User: What surface does the binder cover on this target, a DUF2267 domain-containing protein from Blastococcus?

Expert: It covers a mostly helical face and a neighboring loop, where nonpolar patches lie among many arginines. The structures and binding effects described here may be plausible, but all are computed and none measured.

User: The target sequence is: MAVSGTDAHPRQAWDAAVGRLLAEAAAAEARMSSLLRILAGVDGPAASAVLPREVPAMVGVVEDLLPVHIRDRRLLDDFRRWVHAVGRLCALRATVVHAVWELRPEDGGAVMHPAWSRADTGRHPMTPAELSRTTNAVARLLGPPSDDLLLRLDKAVPELGVFSHR

The starting binder, a 68-residue minibinder with two helices, is: MKEIKKELIESFKDFRDHIEANFAFLEMILKHGKGDKEALKFFLKATIIDFERFIEELEEILKEVEKE

Structure prediction before any mutation:
């Protein structure tokens, strides 16, 4: 873990920012998968056989199922915002992990450049600070305010048994 | 009036937090040109909902002000 953002070598700061992004994205993806199982009413091995595993596909199914169960417009929109934030965090992960990043001495050594990328986005550099700021901003939408979403769902639609299928 | 001002502040804070996250993500997409259609869709859908919810909250607050 980087000791100080201002004193950390850019590579160390970058690696820390990537690590945080990966941890946040994995947690978000796990919570999305759990939500999907709840909404679909599928558990255990059957869930693995019939439900999508990739986040974009999970978002699509969840978006279709949410209005089937949730009649309260505000709760529905809060869930939609949460789902799209998970999608964005996972897309950011894909951007970062599908490229090889290097420091360029001619830019002062503080900026990461994608030397290679699966999707090749040209020569758009990124700083560790930009990655960290974006990750934190999106992850903040997935934290404490969203923790109440499952409680609100259980209250609004008790027949789903939100906390019975853990 | 005190309660109305509190509601207004809270509505703005919620909107600001969401829009800041959306904008940070948009900057990342634009700067790095991923061309990821799904990422752009997630951004647009979330942003539309954020604006719709904010407008609805302001309309409710305006009705409360008009009752004063």
């Amino acid at each position: 873990m980087a000791v100080s953002g201002t004193d950390a070598h850019p590579r160390q700061a970058w690696d820390a920012a990537v690590g945080r992004l990966l941890a946040e994205a994995a947690a978000a993806e796990a919570r999305m998968s759990s939500l999907l199982r709840i909404l679909a009413g599928v558990d255990g091995p059957a869930a693995s056989a019939v439900l999508p595993r990739e986040v974009p596909a999970m978002v699509g199914v969840v978006e279709d199922l949410l209005p089937v169960h949730i009649r309260d417009r505000r709760l529905l929109d809060d869930f939609r915002r949460w789902v799209h934030a998970v999608g964005r965090l996972c897309a950011l992960r894909a951007t970062v992990v599908h490229a090889v990043w290097e420091l360029r001495p001619e830019d002062g050594g503080a900026v990461m450049h994608p030397a290679w990328s699966r999707a090749d986005t040209g020569r758009h550099p990124m700083t560790p600070a930009e990655l960290s700021r974006t990750t934190n901003a999106v992850a903040r939408l997935l934290g404490p305010p969203s923790d109440d979403l499952l409680l609100r769902l259980d209250k609004a639609v008790p027949e789903l048994g939100v906390f019975s299928h853990r | 009036m005190k309660e109305i001002k509190k509601e207004l502040i809270e509505s703005f804070k919620d909107f600001r937090d969401h829009i800041e996250a959306n904008f940070a993500f948009l900057e990342m997409i634009l700067k790095h040109g991923k061309g990821d259609k799904e990422a752009l869709k997630f951004f647009l859908k979330a942003t539309i909902i954020d604006f719709e919810r904010f407008i609805e909250e302001l309309e409710e607050i305006l009705k409360e002000v008009e009752k004063e």

What happens with the binder edits Ile9→Leu and Lys34→Ile?

Expert: Ile9 has no lasting target contact, and loop residue Lys34 only grazes the target's Ala119. Predicted binding is essentially unchanged, so the start remains the working design. Ile34 reaches target Leu92 and Thr95, but binder Met28 loses Leu92, perhaps offsetting the gain.

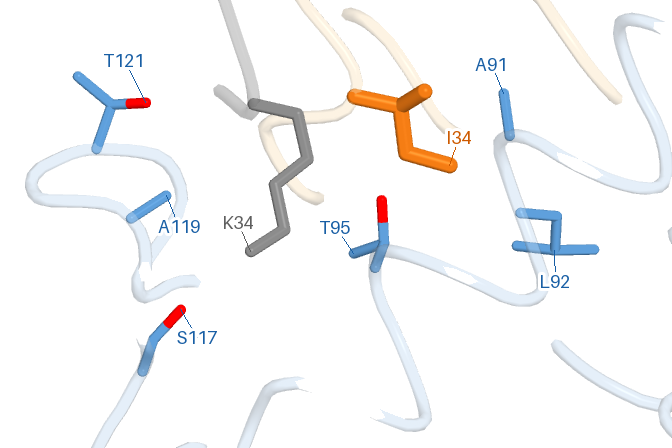
Lys34→Ile near target Leu92 and Thr95, with the old side chain gray, the new one orange and target residues blue. The close-ups each come from a single predicted structure, whose polar contacts are dashed; some don't hold up in repeat predictions, and the text doesn't count them.

User: What about Ile49→Ala?

Expert: Ile49, in the second helix, rests against target Asp77, Arg80 and Arg81. The edit is predicted to weaken binding greatly and is dropped. No reliable pose emerges, so lost packing in this setting is only a possible explanation.

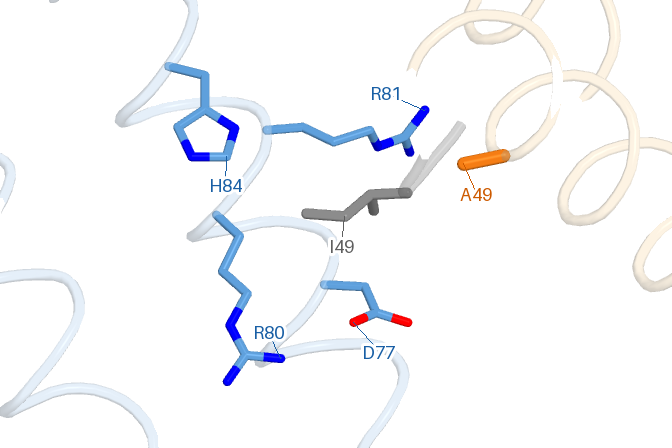
Ile49→Ala beside target Asp77, Arg80 and Arg81.

User: And Ala24→Leu with Met28→Phe?

Expert: Both lie in the first helix, Ala24 against target Thr134 and Met28 against Leu92, Met126, Glu130 and Thr134. The pair is predicted to boost binding and enters the working design. Leu24 meets target Arg133, while Phe28 trades Glu130 for Thr95 and Leu131. The ring plausibly fills this largely nonpolar patch better, though either edit could be responsible.

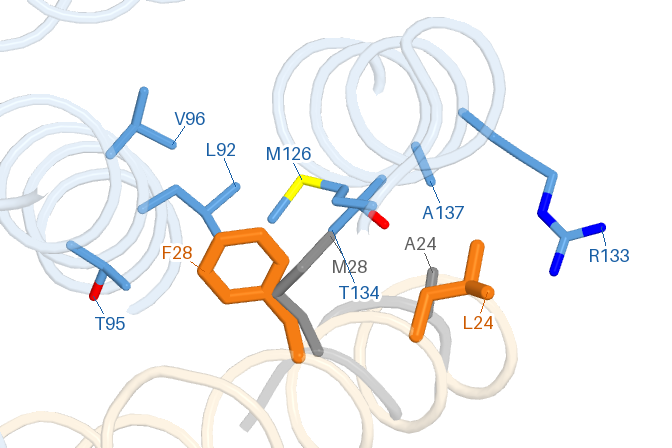
Met28→Phe and Ala24→Leu among target Leu92, Thr95, Met126, Arg133 and Thr134.

User: How do Ala21→Val, Leu24→Gln and Phe25→Asp fare?

Expert: On the target, Ala21 touches Ala137 and Leu141, Leu24 touches Arg133, and Phe25 covers Arg88, Ala91 and Leu92. Predicted binding is much weaker, and the set is discarded. Val21 adds target Val138, Gln24 makes little contact, and Asp25 forms a salt bridge with Arg88. That charge pair probably cannot replace the ring's nonpolar packing.

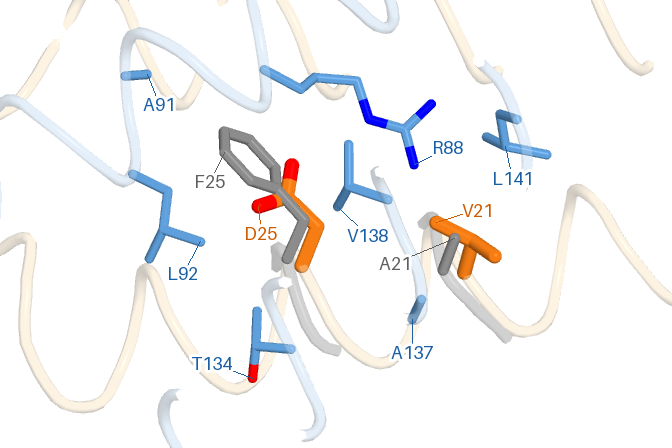
Ala21→Val and Phe25→Asp near target Arg88, Leu92, Ala137 and Leu141.

User: What do Ala21→Leu and Lys45→Tyr do?

Expert: Ala21 faces target Ala137 and Leu141, while Lys45 pairs with Glu63 and leans on His84. The calculation disfavors the combination, so neither stays. Leu21 gains target Arg140, and Tyr45 keeps His84 but loses the salt bridge. The missing charge or crowding at position 21 could be the cost.

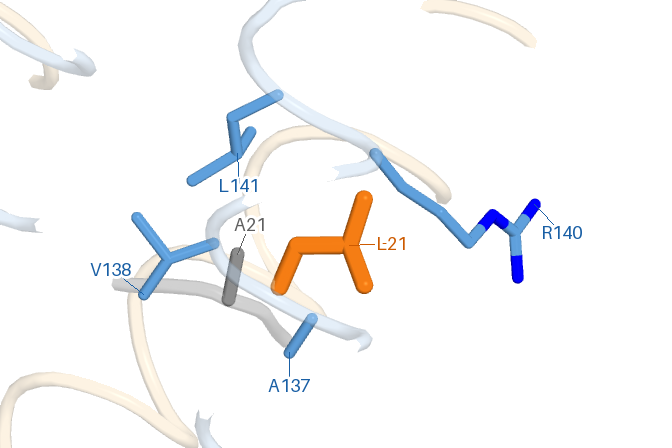
Ala21→Leu beside target Ala137, Arg140 and Leu141.

User: And Asn22→Thr with Leu24→Ile?

Expert: Asn22 hydrogen-bonds to target Arg88, and Leu24 lies on Arg133. These edits are expected to hurt and are left out. Thr22 keeps the bond and Ile24 adds target Thr134 and Ala137, but binder Phe25 leaves Ala91 and Leu92, and Lys45 loses its salt bridge. The two branched side chains may shift the fit.

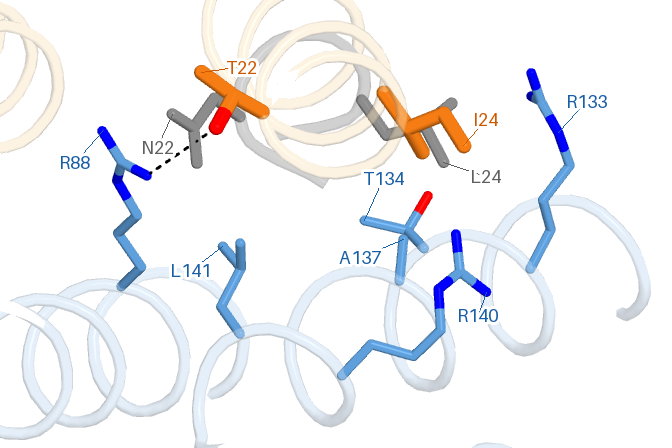
Leu24→Ile and Asn22→Thr near target Arg88, Arg133 and Thr134.

User: What comes of Phe28→Asn and Ala39→Leu?

Expert: Phe28 nestles among target Leu92, Thr95, Met126, Leu131 and Thr134, whereas Ala39 skims Ala91. The pair is predicted to diminish binding sharply and is set aside. Asn28 offers just a hydrogen bond to Thr134, and Leu39 remains peripheral. Emptying the nonpolar patch is the likelier cause.

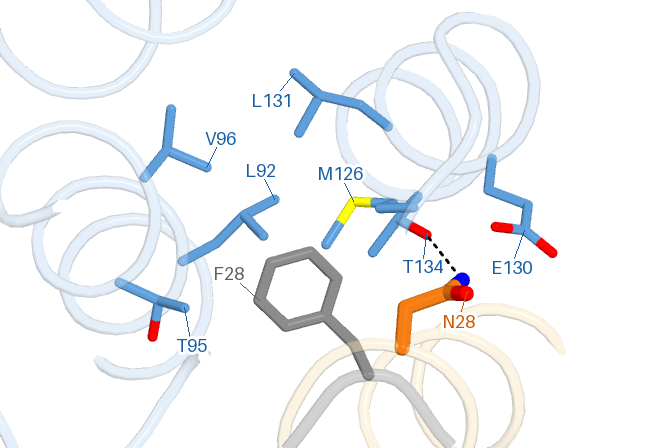
Phe28→Asn among target Leu92, Met126, Leu131 and Thr134.

User: How about Asp36→Val, Glu52→Val and Arg53→Asn?

Expert: Loop residue Asp36 brushes target Ala91, Glu52 pairs with Arg73, and Arg53 pairs with Asp78 while close to Arg74 and Arg81. Predicted binding hardly moves, and the working design stands. The replacements make little or no contact. Losing two salt bridges may be balanced by relieving repulsion between arginines.

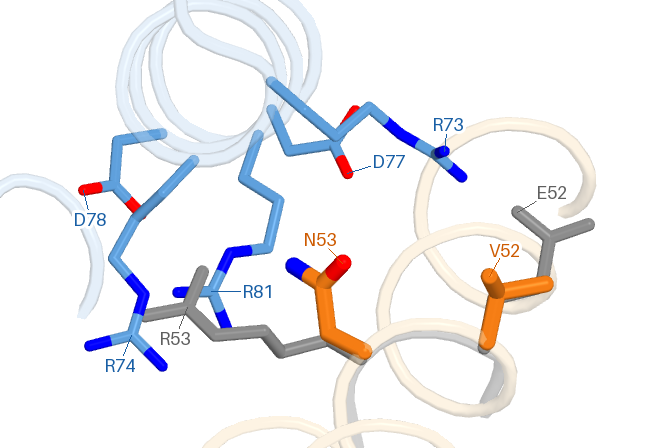
Arg53→Asn and Glu52→Val near target Arg73, Arg74, Asp78 and Arg81.

User: What does Ala46→Gly do?

Expert: Ala46, in the second helix, only lightly touches target His84 and Arg88. The calculation favors this edit, and it is carried forward. Gly46 has equally little contact, but the backbone of binder Phe42 gains a hydrogen bond to target Arg88. Glycine usually destabilizes helices, yet removing the methyl group may allow a closer approach here.

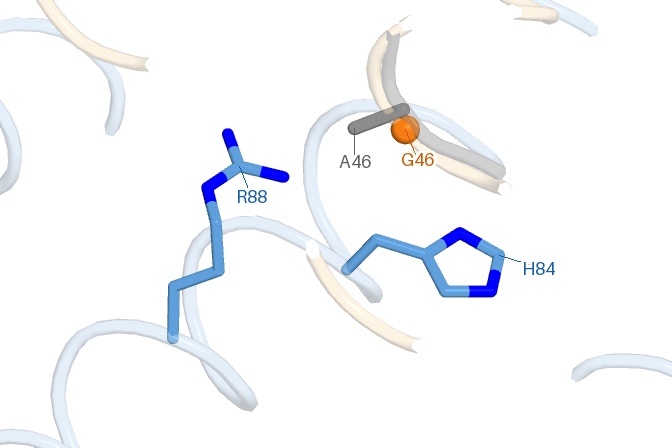
Ala46→Gly beside target His84 and Arg88.

User: And Asp17→Glu, Ile49→Ala and Glu57→Asp together?

Expert: Asp17 grazes target Leu141, Ile49 contacts Asp77, Arg80 and Arg81, and Glu57 packs and pairs with Arg74. The trio is predicted to strengthen binding and joins the working design. The longer Glu17 reaches target Arg140 and Leu141, Ala49 retains Arg80 and Arg81, and Asp57 keeps the salt bridge. Ile49→Ala alone fared very badly earlier, so its effect apparently depends on surrounding residues, perhaps Gly46. No single edit can be credited.

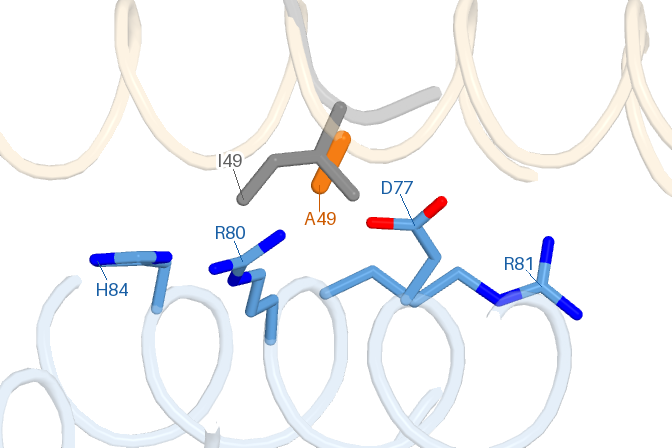
Ile49→Ala near target Asp77, Arg80, Arg81 and His84.

User: What about Ala21→His with Asp57→Leu?

Expert: Ala21 sits against target Ala137 and Leu141, and Asp57 pairs with Arg74. Predicted binding is far weaker, so both are rejected. With no dependable pose, the cause is uncertain. Histidine may be too bulky for that spot, and leucine cannot form the salt bridge.

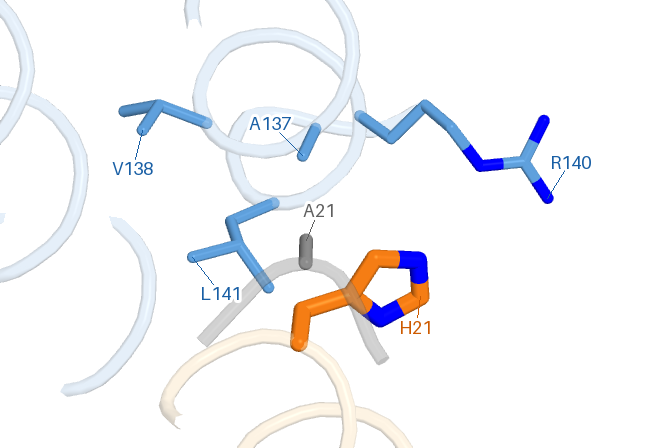
Ala21→His near target Ala137, Val138 and Leu141.

User: And Glu17→Met?

Expert: Glu17 lies along target Arg140 and Leu141. The calculation is about indifferent, so glutamate stays. Met17 touches the same residues, suggesting that reach matters more than charge here.

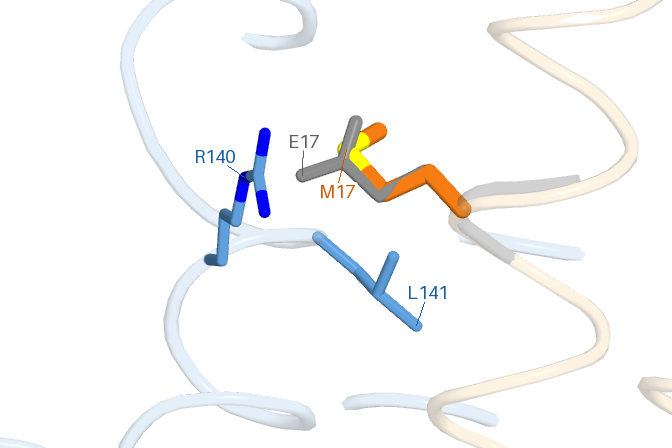
Glu17→Met beside target Arg140 and Leu141.

User: How do Phe25→Leu, Glu52→Asp and Glu59→Arg turn out?

Expert: Phe25 covers target Arg88, Ala91 and Leu92, Glu52 sits near the like-charged Asp77, and Glu59 pairs with Arg73. The set is strongly disfavored by the calculation and dropped. Leu25 holds only Arg88, Asp52 scarcely meets Asp77, and Arg59 loses contact. Reduced packing at position 25 and the broken salt bridge could both contribute.

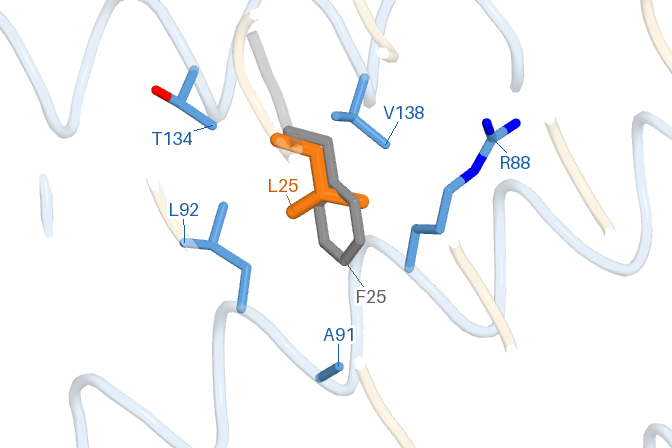
Phe25→Leu near target Arg88, Ala91 and Leu92.

User: What of Leu24→Gln with Glu52→Lys?

Expert: Leu24 rests on target Arg133, and Glu52 neighbors Asp77. Predicted binding is about the same, leaving the working design as it is. Gln24 hydrogen-bonds to the backbone of target Arg133 and touches Thr134, while Lys52 swaps one like-charged neighbor for another, Arg80. Glutamine seems tolerated, which points toward the other edits in the earlier design containing it.

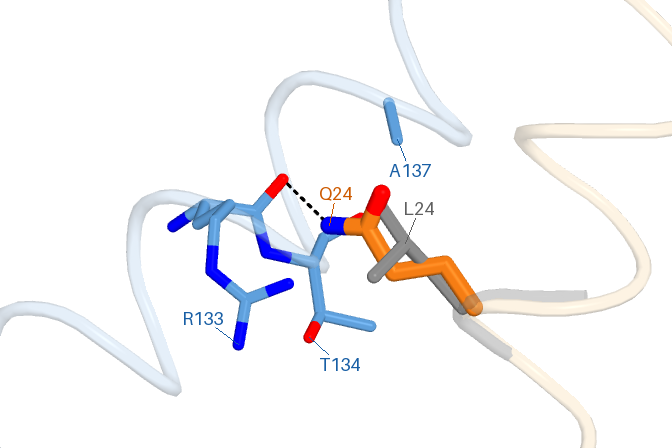
Leu24→Gln beside target Arg133 and Thr134.

User: And Glu17→Tyr, Phe42→Glu and Lys45→Ser?

Expert: Glu17 touches target Arg140 and Leu141, Phe42 spans Pro56, Val59, Gly87 and Arg88, and Lys45 engages Glu63 and His84. The combination is expected to hurt and is not kept. Tyr17 preserves its packing. Glu42 hydrogen-bonds to target His84 but gives up Pro56 and Val59, and Ser45 loses Glu63. Those losses probably outweigh the gain.

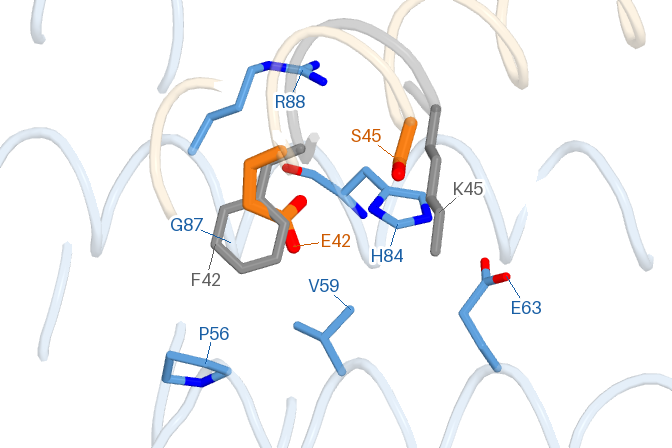
Phe42→Glu and Lys45→Ser near target Pro56, Val59, Glu63 and His84.

User: What happens with Asn22→His and Phe43→Ala?

Expert: Asn22 hydrogen-bonds to target Arg88, which Phe43 only brushes. The pair is predicted to weaken binding greatly and is discarded. His22 keeps the bond and Ala43 stays marginal, so these contacts don't explain the drop. Phe43 might support the binder's own fold.

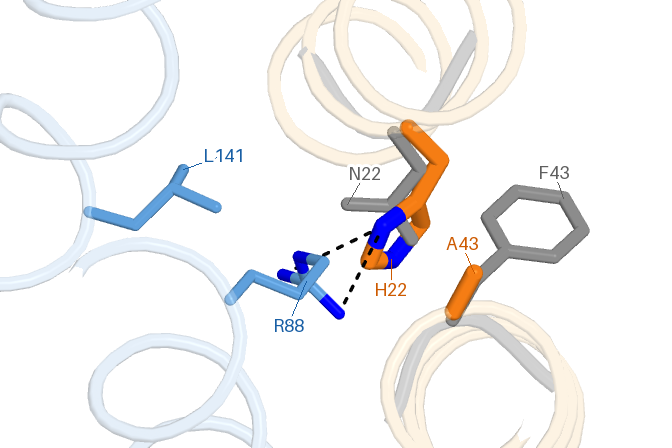
Asn22→His and Phe43→Ala near target Arg88.

User: How about Phe42→Tyr?

Expert: Phe42 lies across target Pro56, Val59, Gly87 and Arg88, with a backbone hydrogen bond to Arg88. No real change in binding is predicted, and phenylalanine remains. Tyr42 keeps everything except Pro56, so either ring appears to serve.

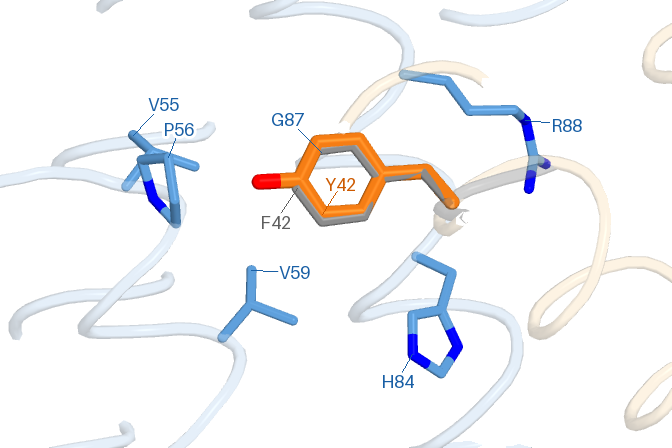
Phe42→Tyr among target Pro56, Val59, Gly87 and Arg88.

User: And Asn22→Leu?

Expert: Asn22 makes its hydrogen bond to target Arg88. This edit is predicted to diminish binding, so asparagine stays. Leu22 packs against Arg88 without bonding. Since designs with threonine or histidine kept the bond and still fared worse, asparagine's shape may matter alongside its polarity.

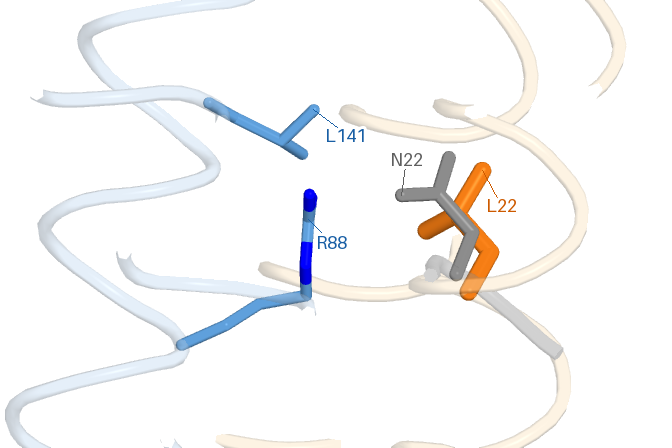
Asn22→Leu beside target Arg88 and Leu141.

User: What about Glu17→Leu with Lys34→Gln?

Expert: Glu17 contacts target Arg140 and Leu141, and Lys34 skims Thr121. The pair is expected neither to help nor to hurt, and is not adopted. Both replacements reproduce the old contacts, again suggesting that position 17 needs no charge.

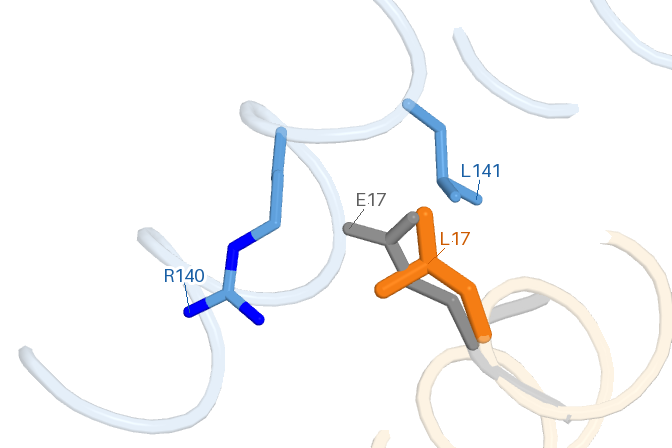
Glu17→Leu beside target Arg140 and Leu141.

User: Which design is best overall?

Expert: It is the working design with Asp17→Glu, Ala24→Leu, Met28→Phe, Ala46→Gly, Ile49→Ala and Glu57→Asp. Its predicted binding is much stronger than the start's, and its interface is confidently modelled.

Its sequence is: MKEIKKELIESFKDFREHIEANFLFLEFILKHGKGDKEALKFFLKGTIADFERFIEDLEEILKEVEKE

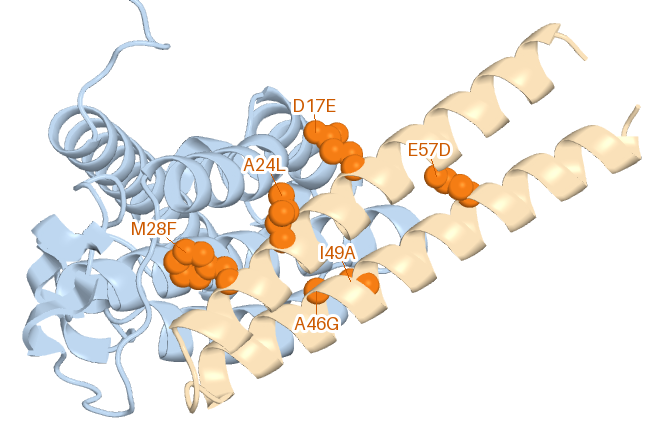
The whole final complex, with the target pale blue, the binder pale orange and side chains that differ from the start as orange spheres.

User: So what does this target want from a binder?

Expert: The predictions favor aromatic rings at binder positions 25, 28 and 42. Phe25 covers target Arg88, Ala91 and Leu92, Phe28 fills the patch around Leu92, Met126 and Leu131, and phenylalanine or tyrosine at 42 lies over Val59 and Gly87. They also favor small residues at 21 and 46, and asparagine at 22 facing target Arg88.

Around that core, the best design pairs Lys45 with target Glu63, and acidic residues at 14, 50, 57 and 59 with target arginines. Binder positions 17, 24, 34 and 52 appear more forgiving.

The predictions argue against smaller or polar replacements for the rings, bulk at 21, and assuming that alanine at 49 works in any setting. Much of this comes from combined edits, so the role of each position remains an inference.